# Designing a minibinder for a DUF424 protein

A phenylalanine on a helix is the landmark of this site on a DUF424 domain-containing protein from unclassified Theionarchaea. Nearby strands and loops mix hydrophobic and polar side chains. All structures and effects described here are computed, and none rests on a binding measurement.

Target sequence: MDIYVRTIKTATEVLVAACDADLLGKTFEENDLTLEVKSDFYGGDCIALQACDHLFTEATILNLVGEKVVRKAVELGLVNPQNILKIGATVHAQMVRL

Starting binder, 93 residues: NELRKIMKKLQDLGKEIDEELEKKYGSDRVKGQVIINSGEENSNLFILVFIVLVKDPNDDSDELKDALYIVTVRYDKKTGELFVEKEELQIEQ

Predicted structure:
């Protein structure tokens, strides 16, 4: 199972944006709400899901689209399952260290 | 549902910020995605993050670098309004 992961490191933040590989470039809609899985945002390295743990745990801003990446983040204790947003056929979640 | 209402307002704000960033940097350099903070229970703080390609003033090259434009937003549950509390730009190291 493959995912896309983009990492951007600044002086105080580590952004990790990831999506299930089959979702890249797709748009999900529900009522007025739209979620676009933009390649310019999420399109980074293509890696195995099993290789993501270190990348996800380093993040100060974690942004995820897809059942696989979101489930992994819940397993790692980074995302509260009560705060997962469902939009059409996909899920979105994020974590921010304030 | 409440999160969906907040999400819609955040998307509208994100679109406004996209337009401002596009005026400042050019439309081909704004790679933003609206990010909604769903990690804290009962939190009224949300973070929007945009990726913008910028010229690093401390770099002699003409290369553009990724930068994070980070917007901290407070949602007032009583009024249903959003308030931008902080904006910052951080260039990739």
């Amino acid at each position: 199972m493959d995912i896309y992961v983009r990492t951007i490191k600044t002086a105080t933040e580590v952004l990790v944006a990831a999506c299930d590989a089959d979702l890249l470039g797709k748009t999900f809609e529900e009522n007025d709400l739209t979620l676009e899985v933009k390649s310019d945002f999420y399109g980074g390295d293509c890696i195995a899901l099993q290789a993501c743990d270190h990348l996800f745990t380093e993040a100060t801003i974690l942004n995820l689209v897809g059942e696989k990446v979101v489930r992994k983040a819940v397993e790692l204790g980074l995302v509260n399952p009560q705060n997962i947003l469902k939009i059409g056929a996909t899920v979105h979640a994020q974590m921010v260290r304030l | 549902n409440e999160l969906r209402k907040i999400m819609k307002k955040l998307q509208d704000l994100g679109k406004e910020i996209d337009e401002e960033l596009e005026k400042k940097y050019g439309s081909d350099r704004v790679k933003g995605q609206v990010i909604i903070n769903s990690g804290e229970e009962n939190s009224n703080l949300f973070i929007l993050v945009f990726i913008v390609l910028v010229k690093d003033p401390n770099d002699d090259s003409d290369e553009l670098k990724d930068a994070l434009y980070i917007v901290t937003v407070r949602y007032d549950k009583k009024t249903g309004e959003l308030f931008v509390e902080k904006e910052e730009l951080q260039i990739e190291q």

Substitutions always refer to the binder. Each mutant is made from, and compared with, the template: the best design so far.

## Loop and strand edges

What happens when loop residue Glu40 becomes lysine (Glu40Lys), together with Ile91Val in strand 3?

Result: Computed binding holds steady, and the template stays. Position 40 has no stable target contact with either charge, and both isoleucine and valine at 91 only graze target Thr10. These positions probably lie too far out to matter much.

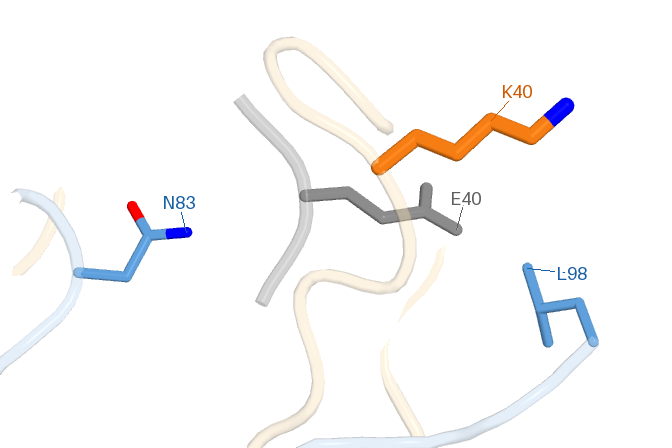
Glu40Lys near target Asn83 and Leu98, with the old side chain gray, the new one orange and target residues blue. Only one of the repeated predictions is pictured each time, with dashes for its possible hydrogen bonds; the text counts only contacts that most of the models share.

## Helix 1 and the sheet

How does the binder respond to Gln11Leu in helix 1 with Leu68Thr in strand 2?

Result: Computed binding goes down sharply, so neither is kept. Leu11 still packs on target Leu33 but cannot make glutamine's hydrogen bond to the backbone of target Thr34. Leu68 rests on target Ile8, Thr10 and Leu15, whereas the shorter, polar threonine only brushes Ile8 and Thr10. Binder Ile51 also loses target Leu15. Either the missing bond or the thinner hydrophobic packing could be responsible.

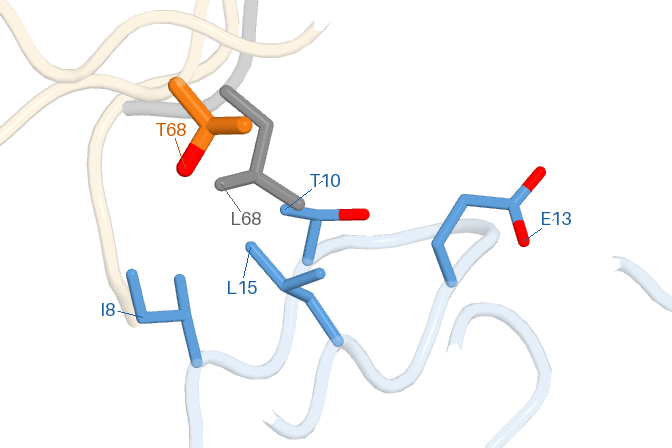
Leu68Thr beside target Ile8, Thr10, Glu13 and Leu15.

What follows from Arg4Tyr in helix 1, Ile35Val in the long loop before strand 1, and Ile51Leu in that strand?

Result: There is no real change in computed binding, and the template stands. Tyr4 gives up arginine's salt bridge with target Glu30 and hydrogen bond to the target Lys86 backbone, but adds packing on target Leu85. Val35 trades target Phe41 for Ile61 and gains a backbone hydrogen bond to target Gln94. Leu51 keeps target Ile8 and Phe41 but loses Leu15. Gains and losses may cancel.

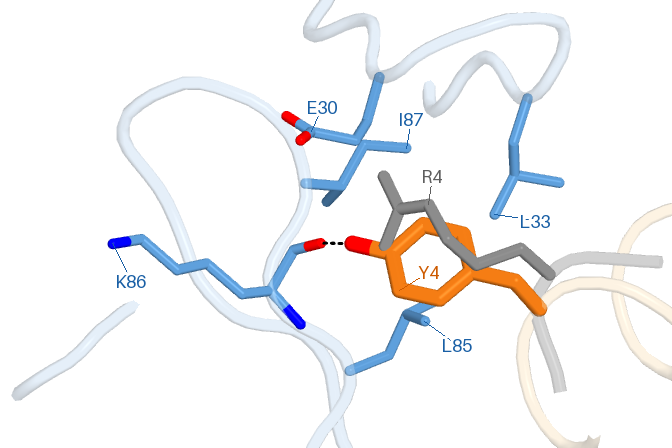
Arg4Tyr among target Glu30, Leu33, Leu85 and Lys86.

## The long loop and helix 1

What do Ile36Val and Asn37Val, neighbors in the long loop, do?

Result: Computed binding stays level, and both are set aside. Position 36 exchanges a backbone hydrogen bond to target Gln94 for packing on target Ile61, Gln94 and Val96. Position 37 shifts from target Val96 to Gln94. The loop seems able to settle against these strands in more than one way.

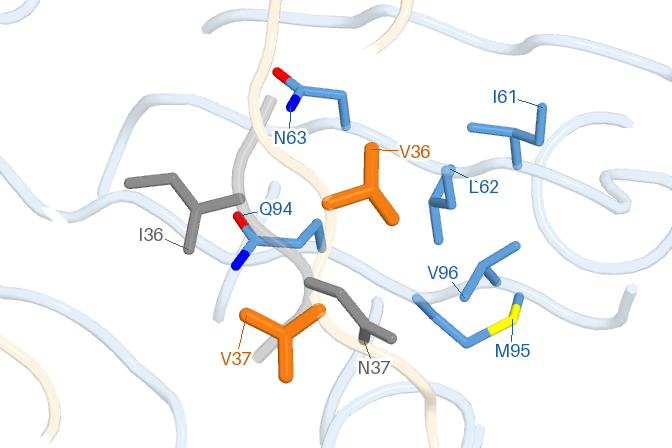
Ile36Val and Asn37Val near target Ile61, Gln94 and Val96.

What is the effect of Gln11Trp in helix 1 with Glu92Trp near the C-terminus?

Result: A large drop in computed binding rules this mutant out. Trp11 packs on target Leu33, Thr34, Leu35 and Ile87, yet lacks the hydrogen bond to the Thr34 backbone. Trp92 loses glutamate's packing on target Ile8, and binder Gln93 loses its backbone pairing with target Lys9. Both Gln11 replacements remove the same bond and accompany steep falls, which suggests that it matters, although neither is tested alone.

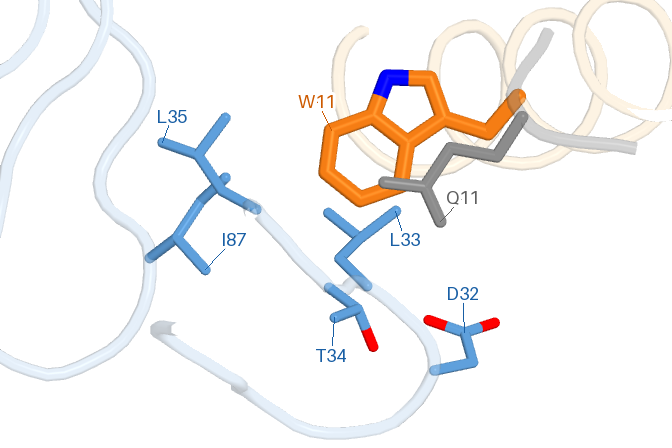
Gln11Trp beside target Leu33, Thr34, Leu35 and Ile87.

How does the long loop take Gln33Asn and Ser38Asp?

Result: Computed binding is about the same, leaving the template in place. Gln33 packs on target Phe41 and Tyr42, while the shorter asparagine hardly reaches Phe41. Asp38 lies against target Leu98 and gives up serine's hydrogen bonds with target Asn83 and Gln94. The contacts do not explain why these losses cost so little.

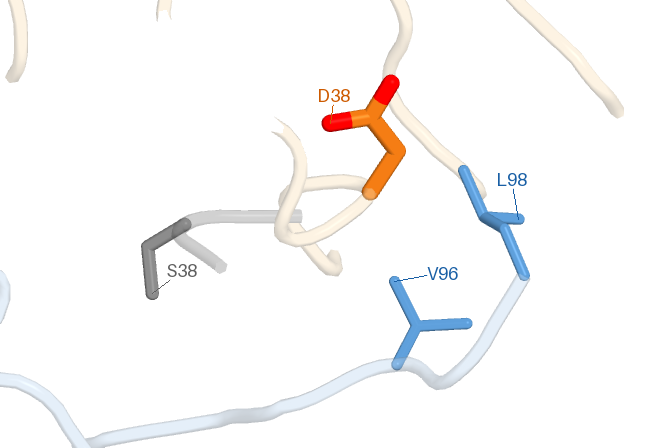
Ser38Asp near target Val96 and Leu98, with the old binder laid onto the new pose.

What comes of Glu2Leu in helix 1 with Val34Ala in the long loop?

Result: Computed binding goes up, and this mutant becomes the template. Position 2 has no stable target contact before or after. Val34 has none either, but Ala34 packs on target Phe41. Binder Lys8 also gains target Leu33, and binder Leu45 gains target Leu98. A smaller side chain may let the loop settle closer, but the gain cannot be assigned to either substitution.

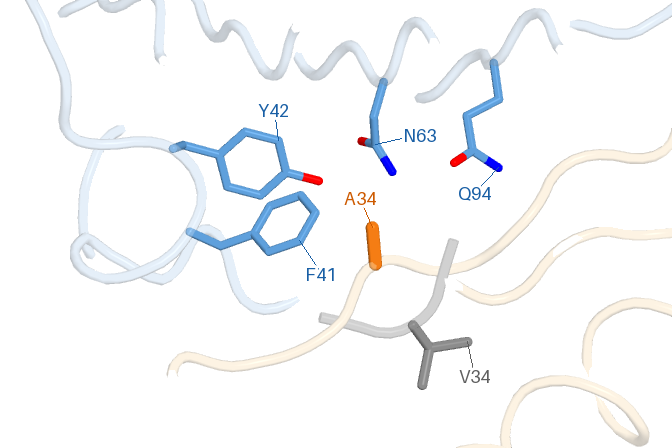
Val34Ala near target Phe41, Tyr42, Asn63 and Gln94.

How does this template fare with Lys8Gly in helix 1, Ala34Gly in the long loop and Ile47Met in strand 1?

Result: Computed binding barely moves, and none is adopted. Gly8 lacks the side chain that lay on target Asp32 and Leu33, and Gly34 only skims target Phe41 and Asn63. Met47 keeps target Val96 but loses Leu98. Alanine's packing on Phe41 therefore seems dispensable, and smallness at position 34 may count for more.

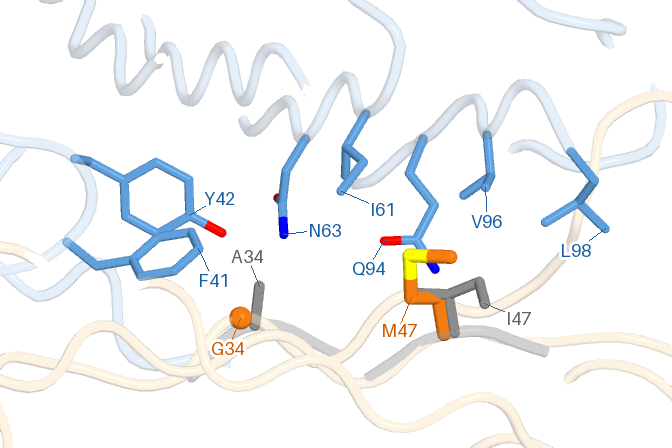
Ile47Met and Ala34Gly near target Phe41, Asn63, Val96 and Leu98.

Where do Arg4His in helix 1, Ala34Thr in the long loop and Glu92Asp near the C-terminus lead?

Result: Computed binding goes down, so the template is retained. His4 packs on target Leu33 and Leu85, without arginine's bonds to target Glu30 and Lys86. Thr34 leaves target Phe41 and just touches Asn63, while Asp92 still packs on target Ile8. The tyrosine mutant loses the same arginine bonds without a net penalty, so suspicion falls partly on threonine, which restores a valine-like branch at position 34.

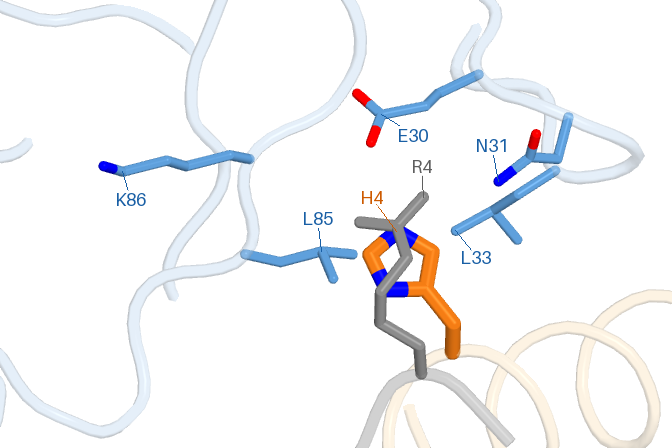
Arg4His among target Glu30, Leu33, Leu85 and Lys86.

What about Leu3Tyr in helix 1 with Lys31Ala in the long loop?

Result: The template stays, since computed binding is essentially unchanged. Leu3 only grazes target Asn83, whereas Tyr3 hydrogen-bonds to its backbone and packs on target Leu85. Ala31 keeps the contact with target Asp40 and removes a positive charge near target Arg6. Both look helpful chemically, and it is unclear whether binder Leu45 losing target Leu98 is enough to offset them.

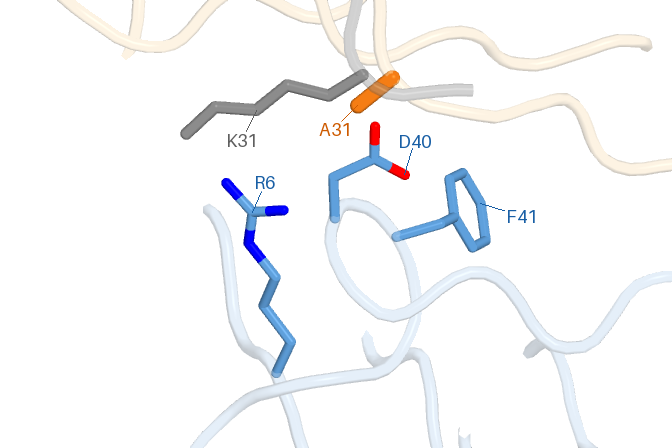
Lys31Ala near target Arg6, Asp40 and Phe41.

## The sheet and the long loop

What changes with Lys31Gln in the long loop and Val49Tyr in strand 1?

Result: Down goes computed binding, and both are discarded. Gln31 replaces the like-charge approach to target Arg6 with a hydrogen bond. Tyr49 keeps valine's contacts with target Leu15 and Ile61, adds Phe41 and hydrogen-bonds to target Asn63. However, binder Ile47 loses target Val96 and binder Leu45 loses target Leu98. The large ring may prop the strand away from the target, so added local contacts can mislead.

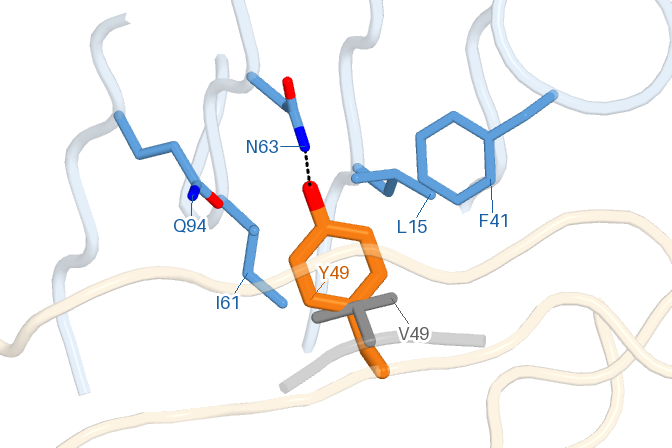
Val49Tyr among target Leu15, Phe41, Ile61 and Asn63.

How do Ile35Phe in the long loop and Gln90Asn in strand 3 compare with the template?

Result: They leave computed binding about where it is and are not carried forward. In this template, Ile35 packs on target Leu35 and His92. Phenylalanine loses that packing but keeps the backbone hydrogen bond to His92. Asn90 still packs on target Thr10 and hydrogen-bonds to target Thr12, though it loses the bond to Thr10. A shorter amide appears adequate here.

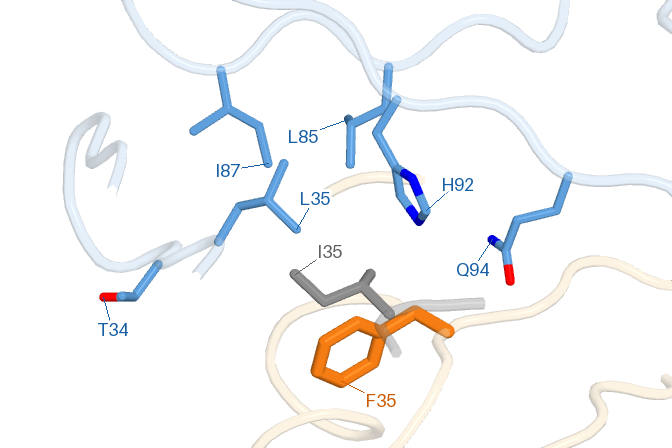
Ile35Phe near target Leu35, His92 and Gln94.

What does Gly32Leu in the long loop bring when paired with Gln90Glu in strand 3?

Result: This pairing takes computed binding down, and the template stands. Leu32 packs on target Lys38, which glycine scarcely touches. Glu90 keeps the hydrogen bonds to target Thr10 and Thr12, while binder Asp66 loses target Ile8. The new negative charge may be unwelcome near target Glu13, already close to binder Glu88, or the loop may need glycine's flexibility.

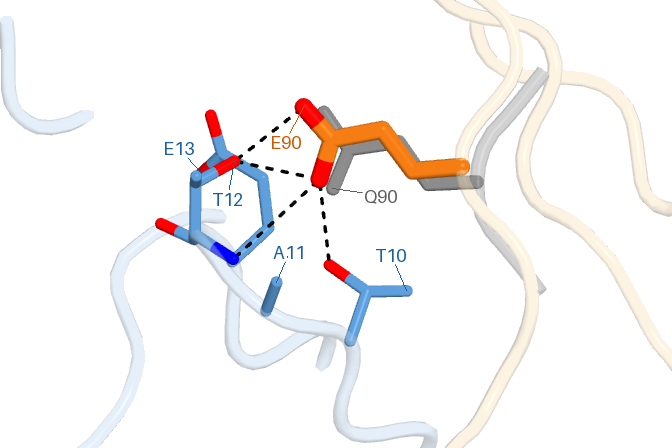
Gln90Glu beside target Thr10, Ala11, Thr12 and Glu13.

## The long loop and the target's C-terminal strand

What is the outcome of Leu3Glu in helix 1 with Ile35Thr and Asn37His in the long loop?

Result: Computed binding goes up, and all three enter the template. Thr35 keeps the packing on target Leu35 and His92, and trades a backbone hydrogen bond to His92 for a hydrogen bond to target Asn63. His37 loses asparagine's bond to the target Asn83 backbone and only brushes target His92 and Gln94. Glu3 has no stable contact. Threonine's mix of methyl and hydroxyl plausibly suits this partly polar spot, though its contribution is not isolated.

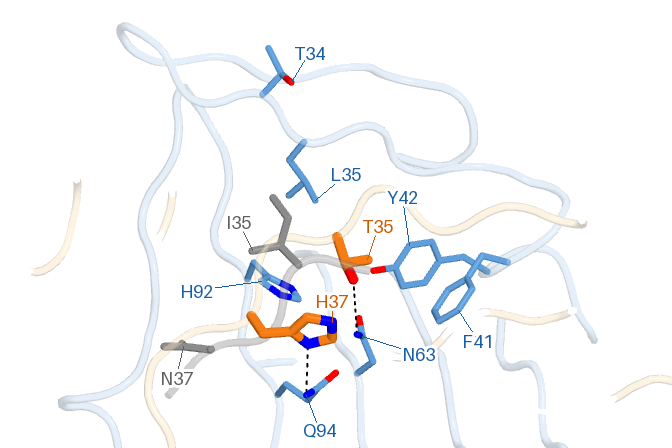
Ile35Thr and Asn37His near target Leu35, Asn63, His92 and Gln94.

How does the binder respond to Glu3Leu in helix 1 with His37Gln and Gly39Asn in the long loop?

Result: Computed binding falls, so none is kept. Leu3 and Gln37 make only glancing contacts. Gly39 just touches target Asn83, while Asn39 hydrogen-bonds to the target Leu78 backbone and packs on target Met95. Binder Thr35 and Ile36 gain backbone hydrogen bonds to target Gln94, but binder Ile47 loses its own, and binder Val49 loses target Leu15. The loop seems to rearrange at strand 1's expense.

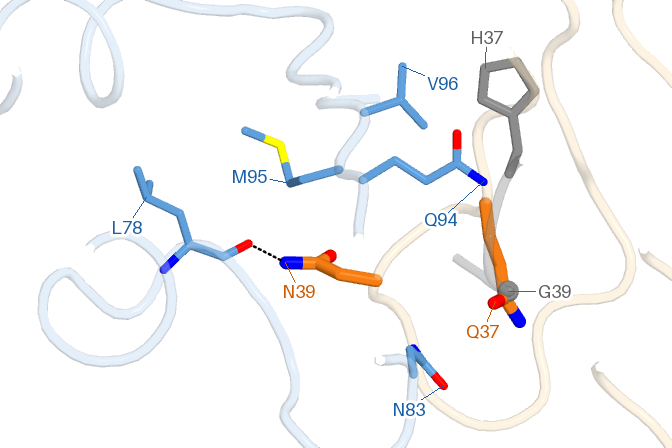
His37Gln and Gly39Asn near target Leu78, Asn83, Gln94 and Met95, with the old binder laid onto the new pose.

What if Glu3Leu and Gly39Asn are made while His37 stays?

Result: Here too computed binding goes down, and the template holds. Leu3 grazes target Gln82. Asn39 now hydrogen-bonds to the target Val96 backbone and packs on target Leu98, and binder Ile47 again loses its bond to target Gln94. His37Gln is thus not needed for a decline.

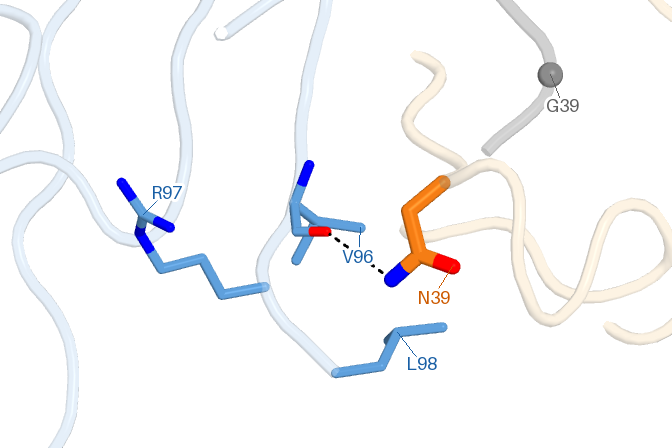
Gly39Asn beside target Val96, Arg97 and Leu98, with the old binder laid onto the new pose.

And what if His37Gln and Gly39Asn come with Ile47Leu in strand 1?

Result: Computed binding drops, and the mutant is set aside. Gln37 makes a backbone hydrogen bond to target Gln94, and Asn39 barely reaches target Val96. Leu47 packs on target Ile61 and Val96 but lacks the backbone bond to Gln94. Every Gly39Asn mutant loses that bond and declines, suggesting that glycine permits a loop shape that seats strand 1, although Gly39Asn is never tested alone.

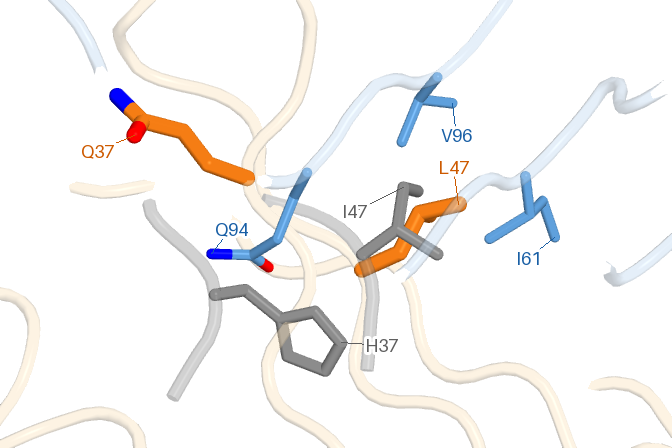
His37Gln and Ile47Leu near target Ile61, Gln94 and Val96, with the old binder laid onto the new pose.

## The whole interface

The best design carries Glu2Leu, Leu3Glu, Val34Ala, Ile35Thr and Asn37His. Its computed binding is far above that of the starting binder, and its interface is predicted with confidence.

Final binder: NLERKIMKKLQDLGKEIDEELEKKYGSDRVKGQATIHSGEENSNLFILVFIVLVKDPNDDSDELKDALYIVTVRYDKKTGELFVEKEELQIEQ

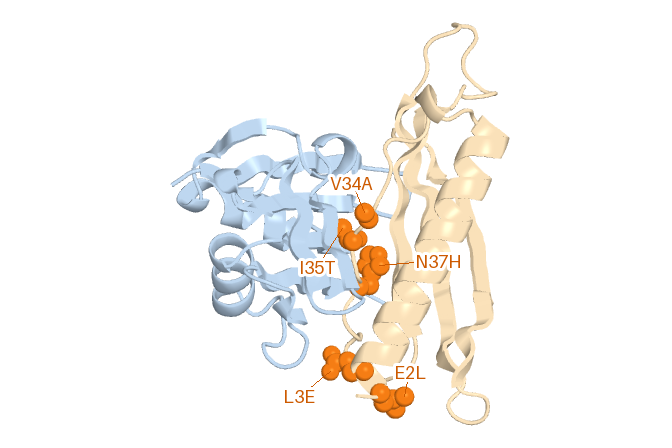
The final complex, with the target pale blue, the binder pale orange and side chains that differ from the start as orange spheres.

Because substitutions are made in groups, the preferences at single positions are inferences. On the binder's sheet, the predictions favor aliphatic side chains at Ile47, Val49, Ile51 and Leu68, covering target Val96, Ile61, Phe41, Leu15 and Ile8. They also favor keeping the backbone hydrogen bonds from binder Ile47 to target Gln94 and from binder Gln93 to target Lys9.

Polar groups are favored where they have partners: binder Gln11 at the target Thr34 backbone, binder Thr35 at target Asn63, and a neutral amide at binder position 90 by target Thr12. The long loop does best with a small residue at 34 and glycine at 32 and 39.

The predictions argue against leucine or tryptophan at binder position 11, threonine at 34 or 68, a bulky ring at 49 or 92, asparagine at 39, and further negative charge near target Glu13.